The target is a bacterial DUF302 domain-containing protein.

Target sequence: MFHYTIETDKSVVDAINLLQEELTSEGFGILWEFDIQDKLQEKGLAFEQEYYILEVCNPQEAQKVLEHNQLTGYFLPCKIAVYSDKDSRLTKIGLPKPTSLIDLAADEKLTEIAEDIEKRLINCIDNIK

Starting binder sequence: SNKSFKELLEEFREKVKEAKSMEEFEDAFVDFFAEYLDQPVEVVGAFQLVQPEFKERLKRENS

The predicted pose of the binder on its target:
Amino acid sequence: MFHYTIETDKSVVDAINLLQEELTSEGFGILWEFDIQDKLQEKGLAFEQEYYILEVCNPQEAQKVLEHNQLTGYFLPCKIAVYSDKDSRLTKIGLPKPTSLIDLAADEKLTEIAEDIEKRLINCIDNIK
Amino acid sequence: SNKSFKELLEEFREKVKEAKSMEEFEDAFVDFFAEYLDQPVEVVGAFQLVQPEFKERLKRENS
């Protein structure tokens, strides 16, 4: 499957705050937050879901990956979506999987690094539940 | 509208083809997201792949 997504009964804001704590414990930081609801409403569209895209990066892992293969820029920094689901009204946390994005490189060492990053991000996400 | 990830990726690349700043890029992404509200994580994946390509294009065009 292209992405890994979970549900939680925590609010979007609480989920983001807890995710930041988990990411920090693994050496990741949130570099940037993009508020989709705000941007769509600025365009005059009725969009009632809270929807954020987070840009996350572990700088030490990113340096190792880029020193090995510049093509790894395809999946770094990673994005995580945190949003209120339209149908269930529960919060979803979705990760486009680094391993799904890396298949273009066909590099065994890079695949190992992508698997490690994905496993660590999934562990952070799973702890929000 | 269930497009494949490859189709979404190619469509988003075309949508940002004429963008000349990160602001224009992000604006195009918001429009693209609004078109595919039923595939939000795939759309975010396309954003993730295209953003570094776009940043490299800006460096070439500004040098």
């Amino acid at each position: 499957m292209f992405h890994y997504t979970i549900e939680t009964d925590k609010s979007v804001v609480d989920a983001i705050n807890l995710l930041q704590e988990e990411l920090t414990s693994e050496g990741f930081g949130i570099l940037w937050e993009f508020d989709i609801q705000d941007k769509l409403q600025e365009k005059g569209l009725a969009f009632e879901q809270e929807y954020y895209i987070l840009e996350v990066c572990n700088p030490q892992e990113a340096q190792k990956v880029l020193e090995h293969n510049q093509l790894t820029g395809y999946f770094l920094p990673c994005k995580i979506a945190v949003y209120s689901d339209k149908d269930s009204r529960l919060t979803k946390i979705g990760l486009p999987k680094p391993t799904s994005l890396i298949d273009l490189a066909a590099d065994e060492k890079l695949t190992e690094i992508a698997e490690d990053i994905e496993k660590r991000l999934i562990n952070c996400i799973d702890n929000i539940k | 509208s269930n497009k494949s990830f490859k189709e979404l990726l190619e469509e988003f690349r075309e949508k940002v083809k004429e963008a000349k700043s990160m602001e224009e890029f992000e604006d195009a992404f918001v429009d693209f997201f609004a078109e595919y509200l039923d595939q939000p994580v795939e759309v975010v994946g396309a954003f993730q792949l295209v953003q570094p390509e776009f940043k490299e294009r800006l460096k070439r065009e500004n040098s």

All structures and outcomes described here are computed predictions, plausible but not verified by measurement.

## Candidate 1: F5W and L37K

Binder Phe5 rests against target Phe2 and Leu101, and binder Leu37 against target Phe47. The predicted result of F5W with L37K is essentially unchanged binding. Trp5 additionally reaches target Leu104, while Lys37 only grazes target Phe47, so gains and losses may cancel. The starting design remains the template, the best design so far.

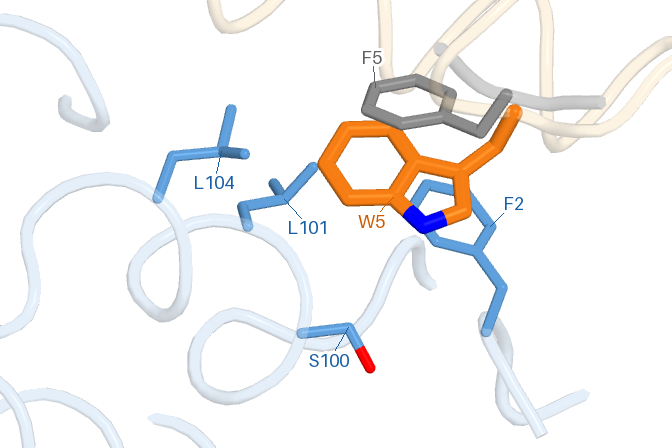
F5W near target Phe2, Ser100, Leu101 and Leu104, with the old side chain gray, the new one orange and target residues blue. Each close-up shows one of several predicted models, with close polar atoms joined by dashes; the text follows the consensus of the predictions, so the two can differ.

## Candidate 2: F12L and A34L

Binder Phe12, in helix 1, makes no lasting target contact, and Ala34, in helix 2, brushes target Leu40 and Leu45. When F12L and A34L are modeled, the complex is stabilized. Leu34 settles against target Leu40 and Phe47, while Leu12 stays off the interface. Better filling of this hydrophobic patch is a plausible cause, although neither mutation is tested alone. Both enter the template.

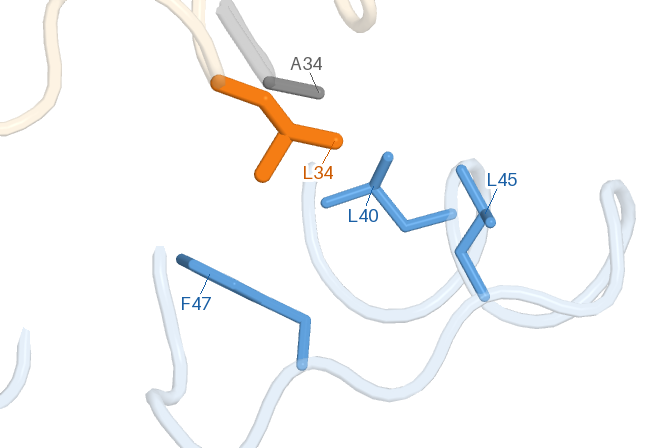
A34L with target Leu40, Leu45 and Phe47.

## Candidate 3: E26M and V44F

Binder Glu26 touches target Phe34, and Val44, in binder helix 3, sits among target Tyr51, Ile53, Lys79 and Pro96. With E26M and V44F, the binder is expected to bind far less avidly. No reliable bound arrangement emerges; phenylalanine may be too large for the valine's site, but E26M could also contribute.

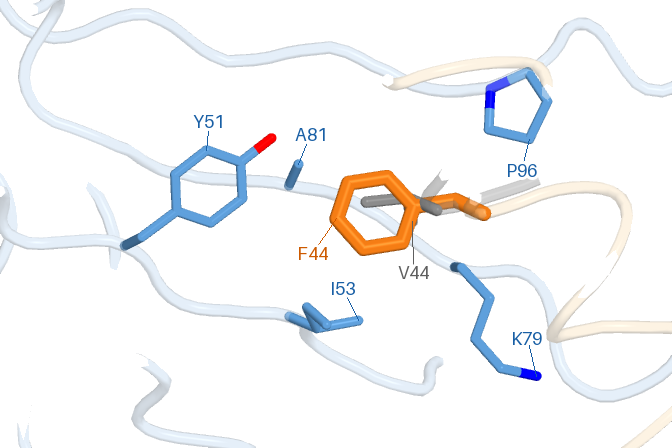
V44F with target Tyr51, Ile53, Lys79, Ala81 and Pro96.

## Candidate 4: E23A and D38N

Binder Glu23 scarcely reaches target Lys39, and binder loop residue Asp38 forms a salt bridge with target Lys86. Predicted binding of the E23A/D38N variant is on par with the template's. Ala23 remains marginal and Asn38 loses the bridge, suggesting that this ion pair adds little. Neither mutation is kept.

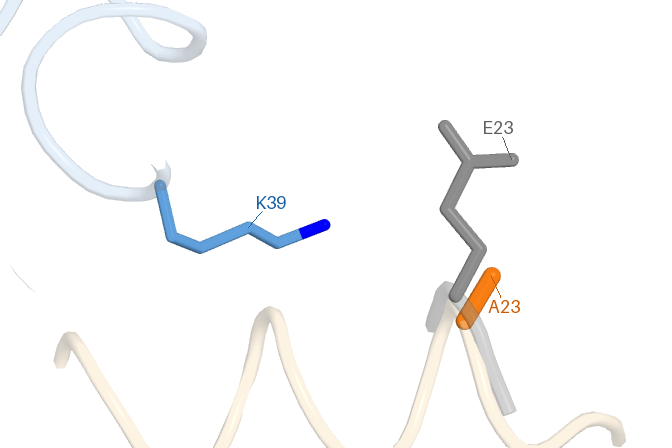
E23A beside target Lys39.

## Candidate 5: L49M and Q51S

In binder helix 3, Leu49 contacts target Phe75 and Leu101, and Gln51 hydrogen-bonds to target Lys79. The computed consequence of L49M and Q51S is impaired binding. Met49 keeps both partners, but Ser51 loses the hydrogen bond. Serine's shorter reach is the likelier cause, though it is not isolated.

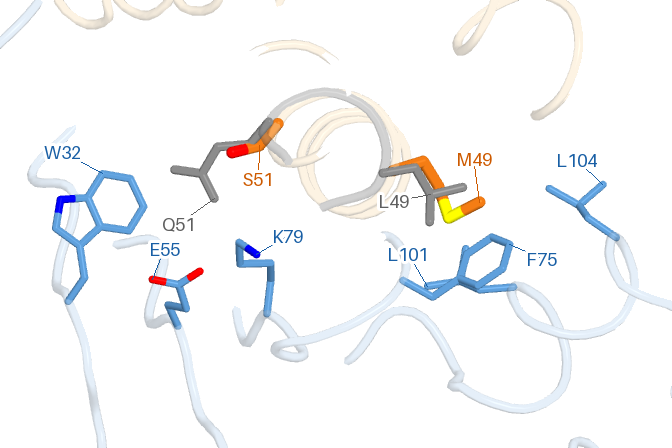
L49M and Q51S amid target residues including Phe75, Lys79 and Leu101.

## Candidate 6: D31E and Y36N

Binder Asp31 forms a salt bridge with target Lys43, while binder loop residue Tyr36 has no persistent target partner. With D31E and Y36N installed, the design is predicted to be a superior binder. Glu31 retains the bridge and Asn36 stays off the target, so the contacts do not readily explain the gain. Both mutations enter the template.

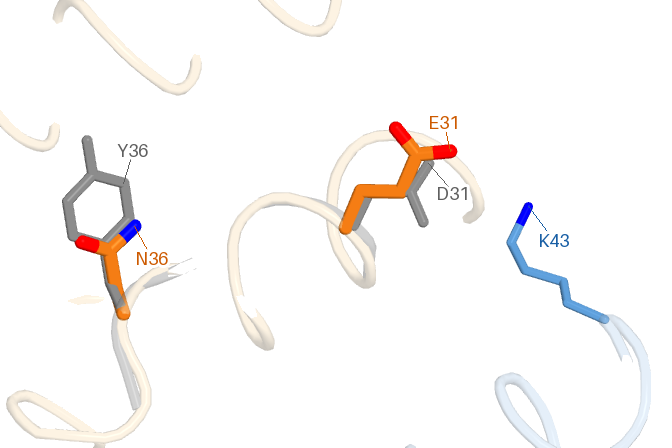
D31E and Y36N with target Lys43.

## Candidate 7: P40F and V41T

Early in binder helix 3, Pro40 touches target Tyr83 and makes a backbone hydrogen bond with target Tyr51. Binder Val41 meets target His3, Tyr83, Gly94 and Pro96. The prediction for P40F with V41T is much poorer binding. Phe40 lies against both tyrosines without the hydrogen bond, and Thr41 keeps only His3. Losing proline's rigidity and placing a hydroxyl in a packed site may both be costly.

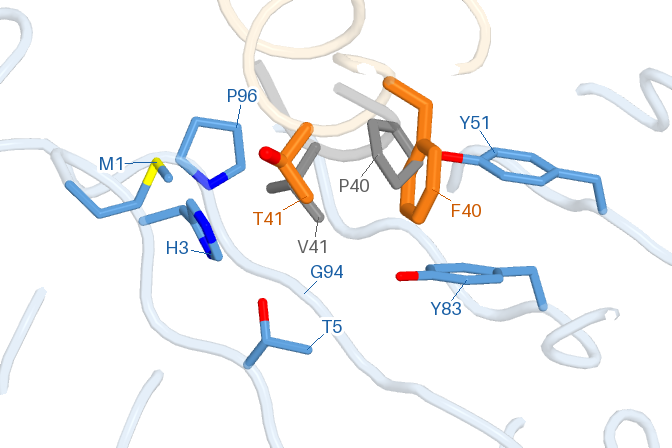
P40F and V41T amid target residues including His3, Tyr51, Tyr83 and Pro96.

## Candidate 8: F33L and V41M

Binder Phe33 contacts target Ile36, Phe47 and Tyr51, and binder Val41 lies on target His3, Tyr83, Gly94 and Pro96. Modeling F33L with V41M yields a more stable complex. Leu33 gives up target Phe47, and Met41 trades target Tyr83 for Leu95. Flexible methionine may fit the target's strands better, although F33L could share the credit. Both enter the template, which now lacks the hydrogen bond between binder Pro40 and target Tyr51.

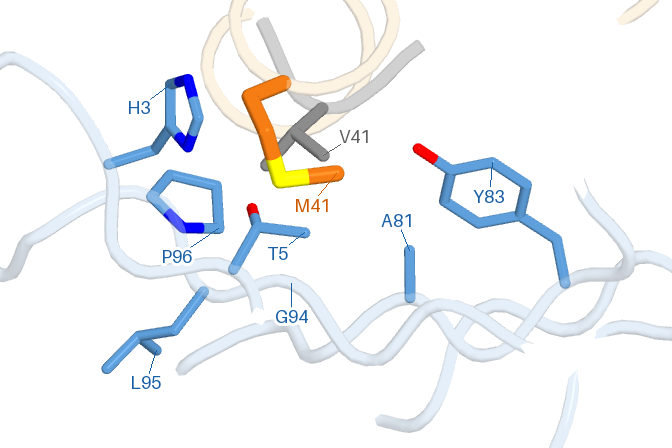
V41M amid target residues including His3, Tyr83, Gly94, Leu95 and Pro96.

## Candidate 9: V30E and L33I

In binder helix 2, Val30 nestles among target Phe34, Ile36, Lys39, Leu40 and Lys43, and Leu33 touches target Ile36 and Tyr51. With V30E and L33I, less avid binding is expected. Ile33 keeps the same partners. Glu30 loses target Ile36 and pairs with target Lys43, whose bridge to binder Glu31 disappears. The new pairing probably fails to repay the cost of partly burying a charge.

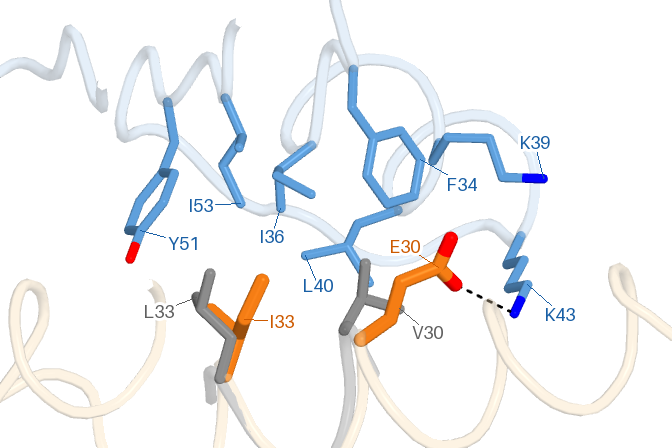
V30E and L33I amid target residues including Phe34, Ile36, Lys43 and Tyr51.

## Candidate 10: L37W and P40I

Binder Leu37 leans on target Phe47, and binder Pro40 on target Tyr83. Computed binding of the L37W/P40I variant is far weaker than the template's. Both new side chains meet target Tyr51, while binder Leu33, Leu34 and Val44 lose target Tyr51, Phe47 and Lys79, respectively. The added bulk appears to disturb neighboring packing.

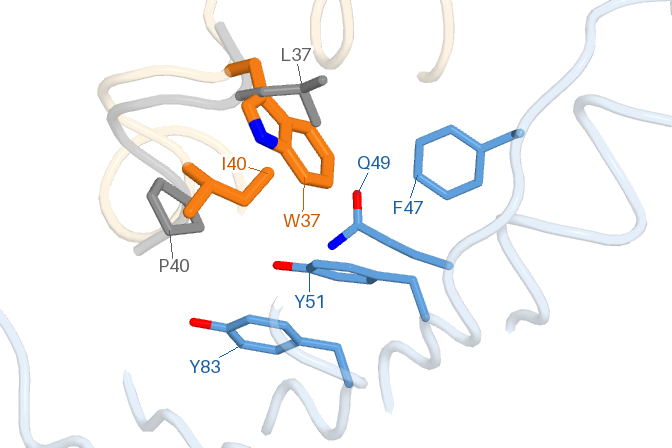
L37W and P40I with target Phe47, Gln49, Tyr51 and Tyr83.

## Candidate 11: L37S and V44W

Binder Leu37 contacts target Phe47, and binder Val44 fits against target Ile53, Lys79 and Pro96. What follows from L37S and V44W is a large predicted impairment of binding. Ser37 disengages, Trp44 shifts toward target Ile36 and Tyr51, and binder Glu26 and Phe29 lose target Phe34. Despite hydrogen-bonding to that tyrosine, the indole may wedge binder helix 2 out of place.

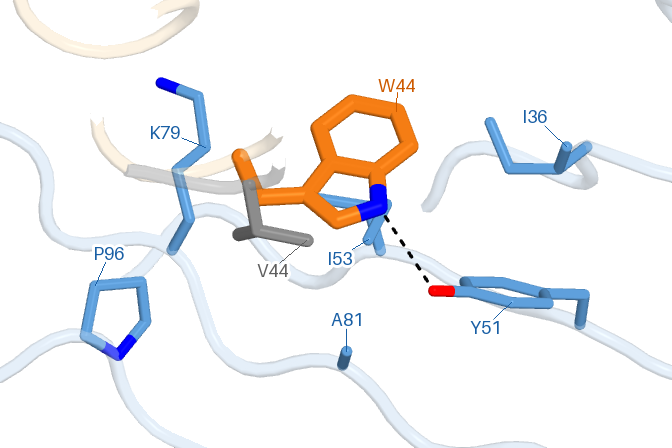
V44W amid target residues including Ile36, Tyr51, Ile53 and Lys79.

## Candidate 12: E26D and P40L

Binder Glu26 lies against target Phe34 and pairs with target Lys39, while binder Pro40 touches target Tyr83. For E26D with P40L, the computed result is far poorer binding. Asp26 keeps the aromatic neighbor but loses the salt bridge, and Leu40 moves to target Tyr51. The shorter acid, the missing proline or both could be responsible.

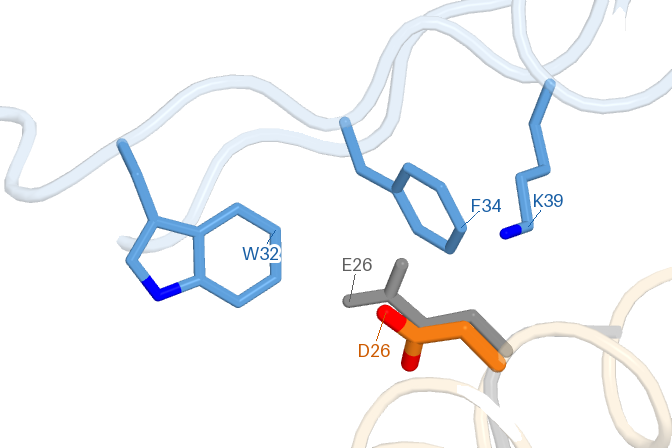
E26D with target Trp32, Phe34 and Lys39.

## Candidate 13: E42K and F47Y

In binder helix 3, Glu42 touches target Phe2, and Phe47 meets target Trp32, Phe34, Ile53 and Lys79. When E42K and F47Y are modeled, the complex is about as stable as before. Lys42 keeps its partner, suggesting that charge matters little there, and Tyr47 keeps all but target Trp32. The template is unchanged.

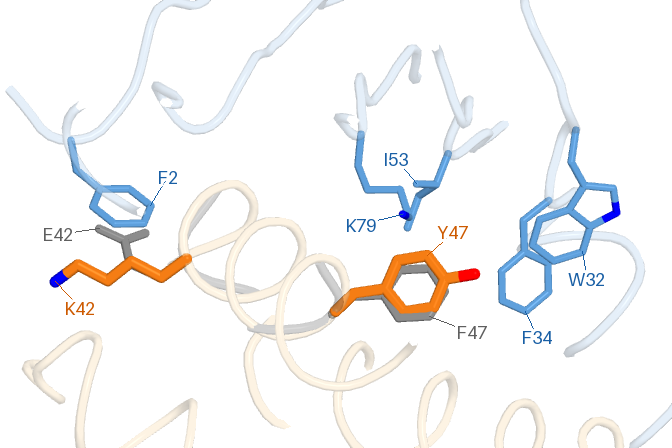
E42K and F47Y with target Phe2, Trp32, Phe34, Ile53 and Lys79.

## Candidate 14: E31M and L34F

Binder Glu31 pairs with target Lys43, and binder Leu34 contacts target Leu40 and Phe47. With E31M and L34F, the binder is expected to bind much as before. Both new residues reach target Leu45, and this nonpolar contact may offset the salt bridges lost at binder positions 26 and 31. Neither mutation is kept.

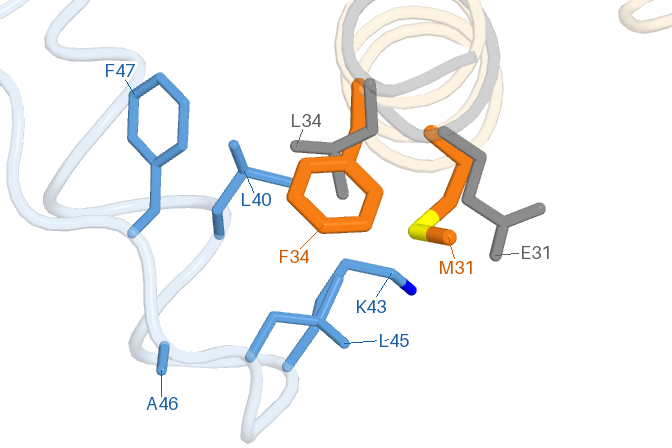
E31M and L34F with target Leu40, Lys43, Leu45, Ala46 and Phe47.

## Candidate 15: E23I and E26I

Binder Glu23 grazes target Lys39, while binder Glu26 pairs with that lysine and touches target Phe34. The E23I/E26I variant is predicted to bind far more weakly than the template. It cannot be placed reliably on the target, so contacts offer no explanation. Since alanine is tolerated at position 23, suspicion falls mainly on E26I, though two β-branched residues could also weaken helix 2.

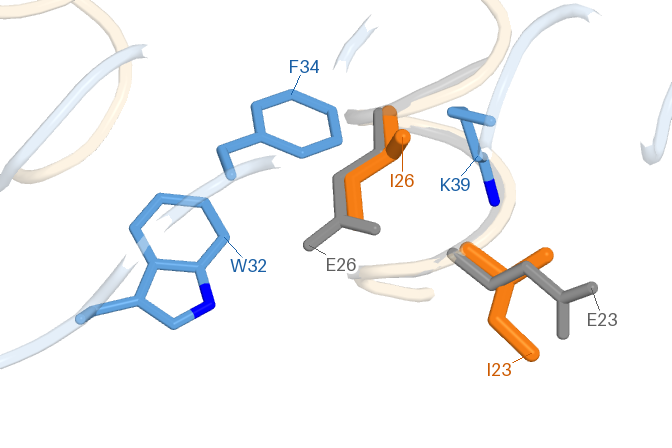
E23I and E26I overlaid on the template's pose, with target Trp32, Phe34 and Lys39.

## Candidate 16: F29Y and G45P

Binder Phe29 rests on target Phe34 and Ile53, and binder Gly45 lightly touches target Phe2, Pro96 and Leu101. With F29Y and G45P installed, the design is predicted to be a greatly inferior binder. No dependable complex is obtained. Proline probably disrupts helix 3, and the tyrosine hydroxyl may be ill suited to its nonpolar surroundings.

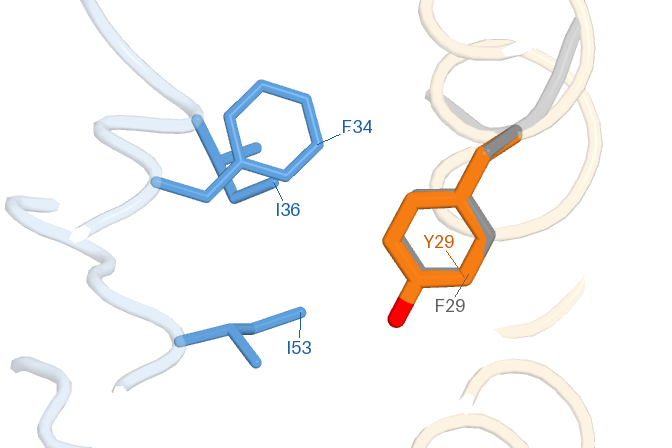
F29Y overlaid on the template's pose, with target Phe34, Ile36 and Ile53.

## Final design and target preferences

The best design is candidate 8, which carries F12L, D31E, F33L, A34L, Y36N and V41M and is predicted to bind far better than the start.

Final binder sequence: SNKSFKELLEELREKVKEAKSMEEFEDAFVEFLLENLDQPMEVVGAFQLVQPEFKERLKRENS

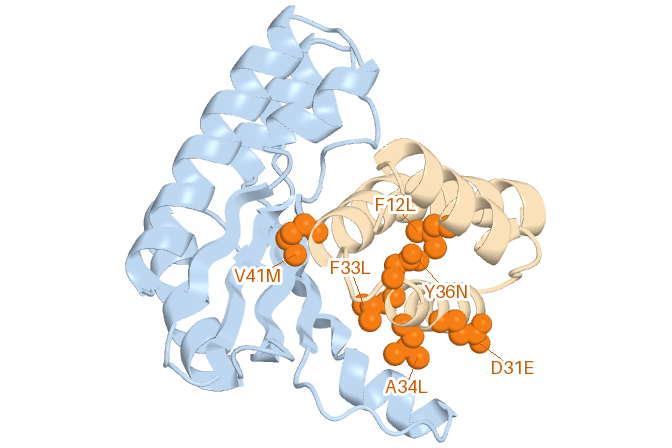
The final complex, with the target pale blue, the binder pale orange and side chains that differ from the start as orange spheres.

The predictions favor a largely hydrophobic face on binder helices 2 and 3. In helix 2, aromatic Phe29 and aliphatic Val30, Leu33 and Leu34 cover target Phe34, Ile36, Leu40, Phe47, Tyr51 and Ile53. In helix 3, rigid Pro40, flexible Met41, compact Val44 and an aromatic residue at 47 suit the target's strands. Binder Gln48 and Gln51 hydrogen-bond to target Lys79, while acids at binder positions 26, 27 and 31 face target Lys39 and Lys43, although individual salt bridges appear dispensable.

The predictions disfavor replacing binder Glu26 or Pro40, or placing a large aromatic at 44, as every such candidate fares far worse. They also argue against a charge at 30, threonine at 41, proline at 45 and a short side chain at 51. Because the mutations come in pairs, each of these single-position preferences remains an inference.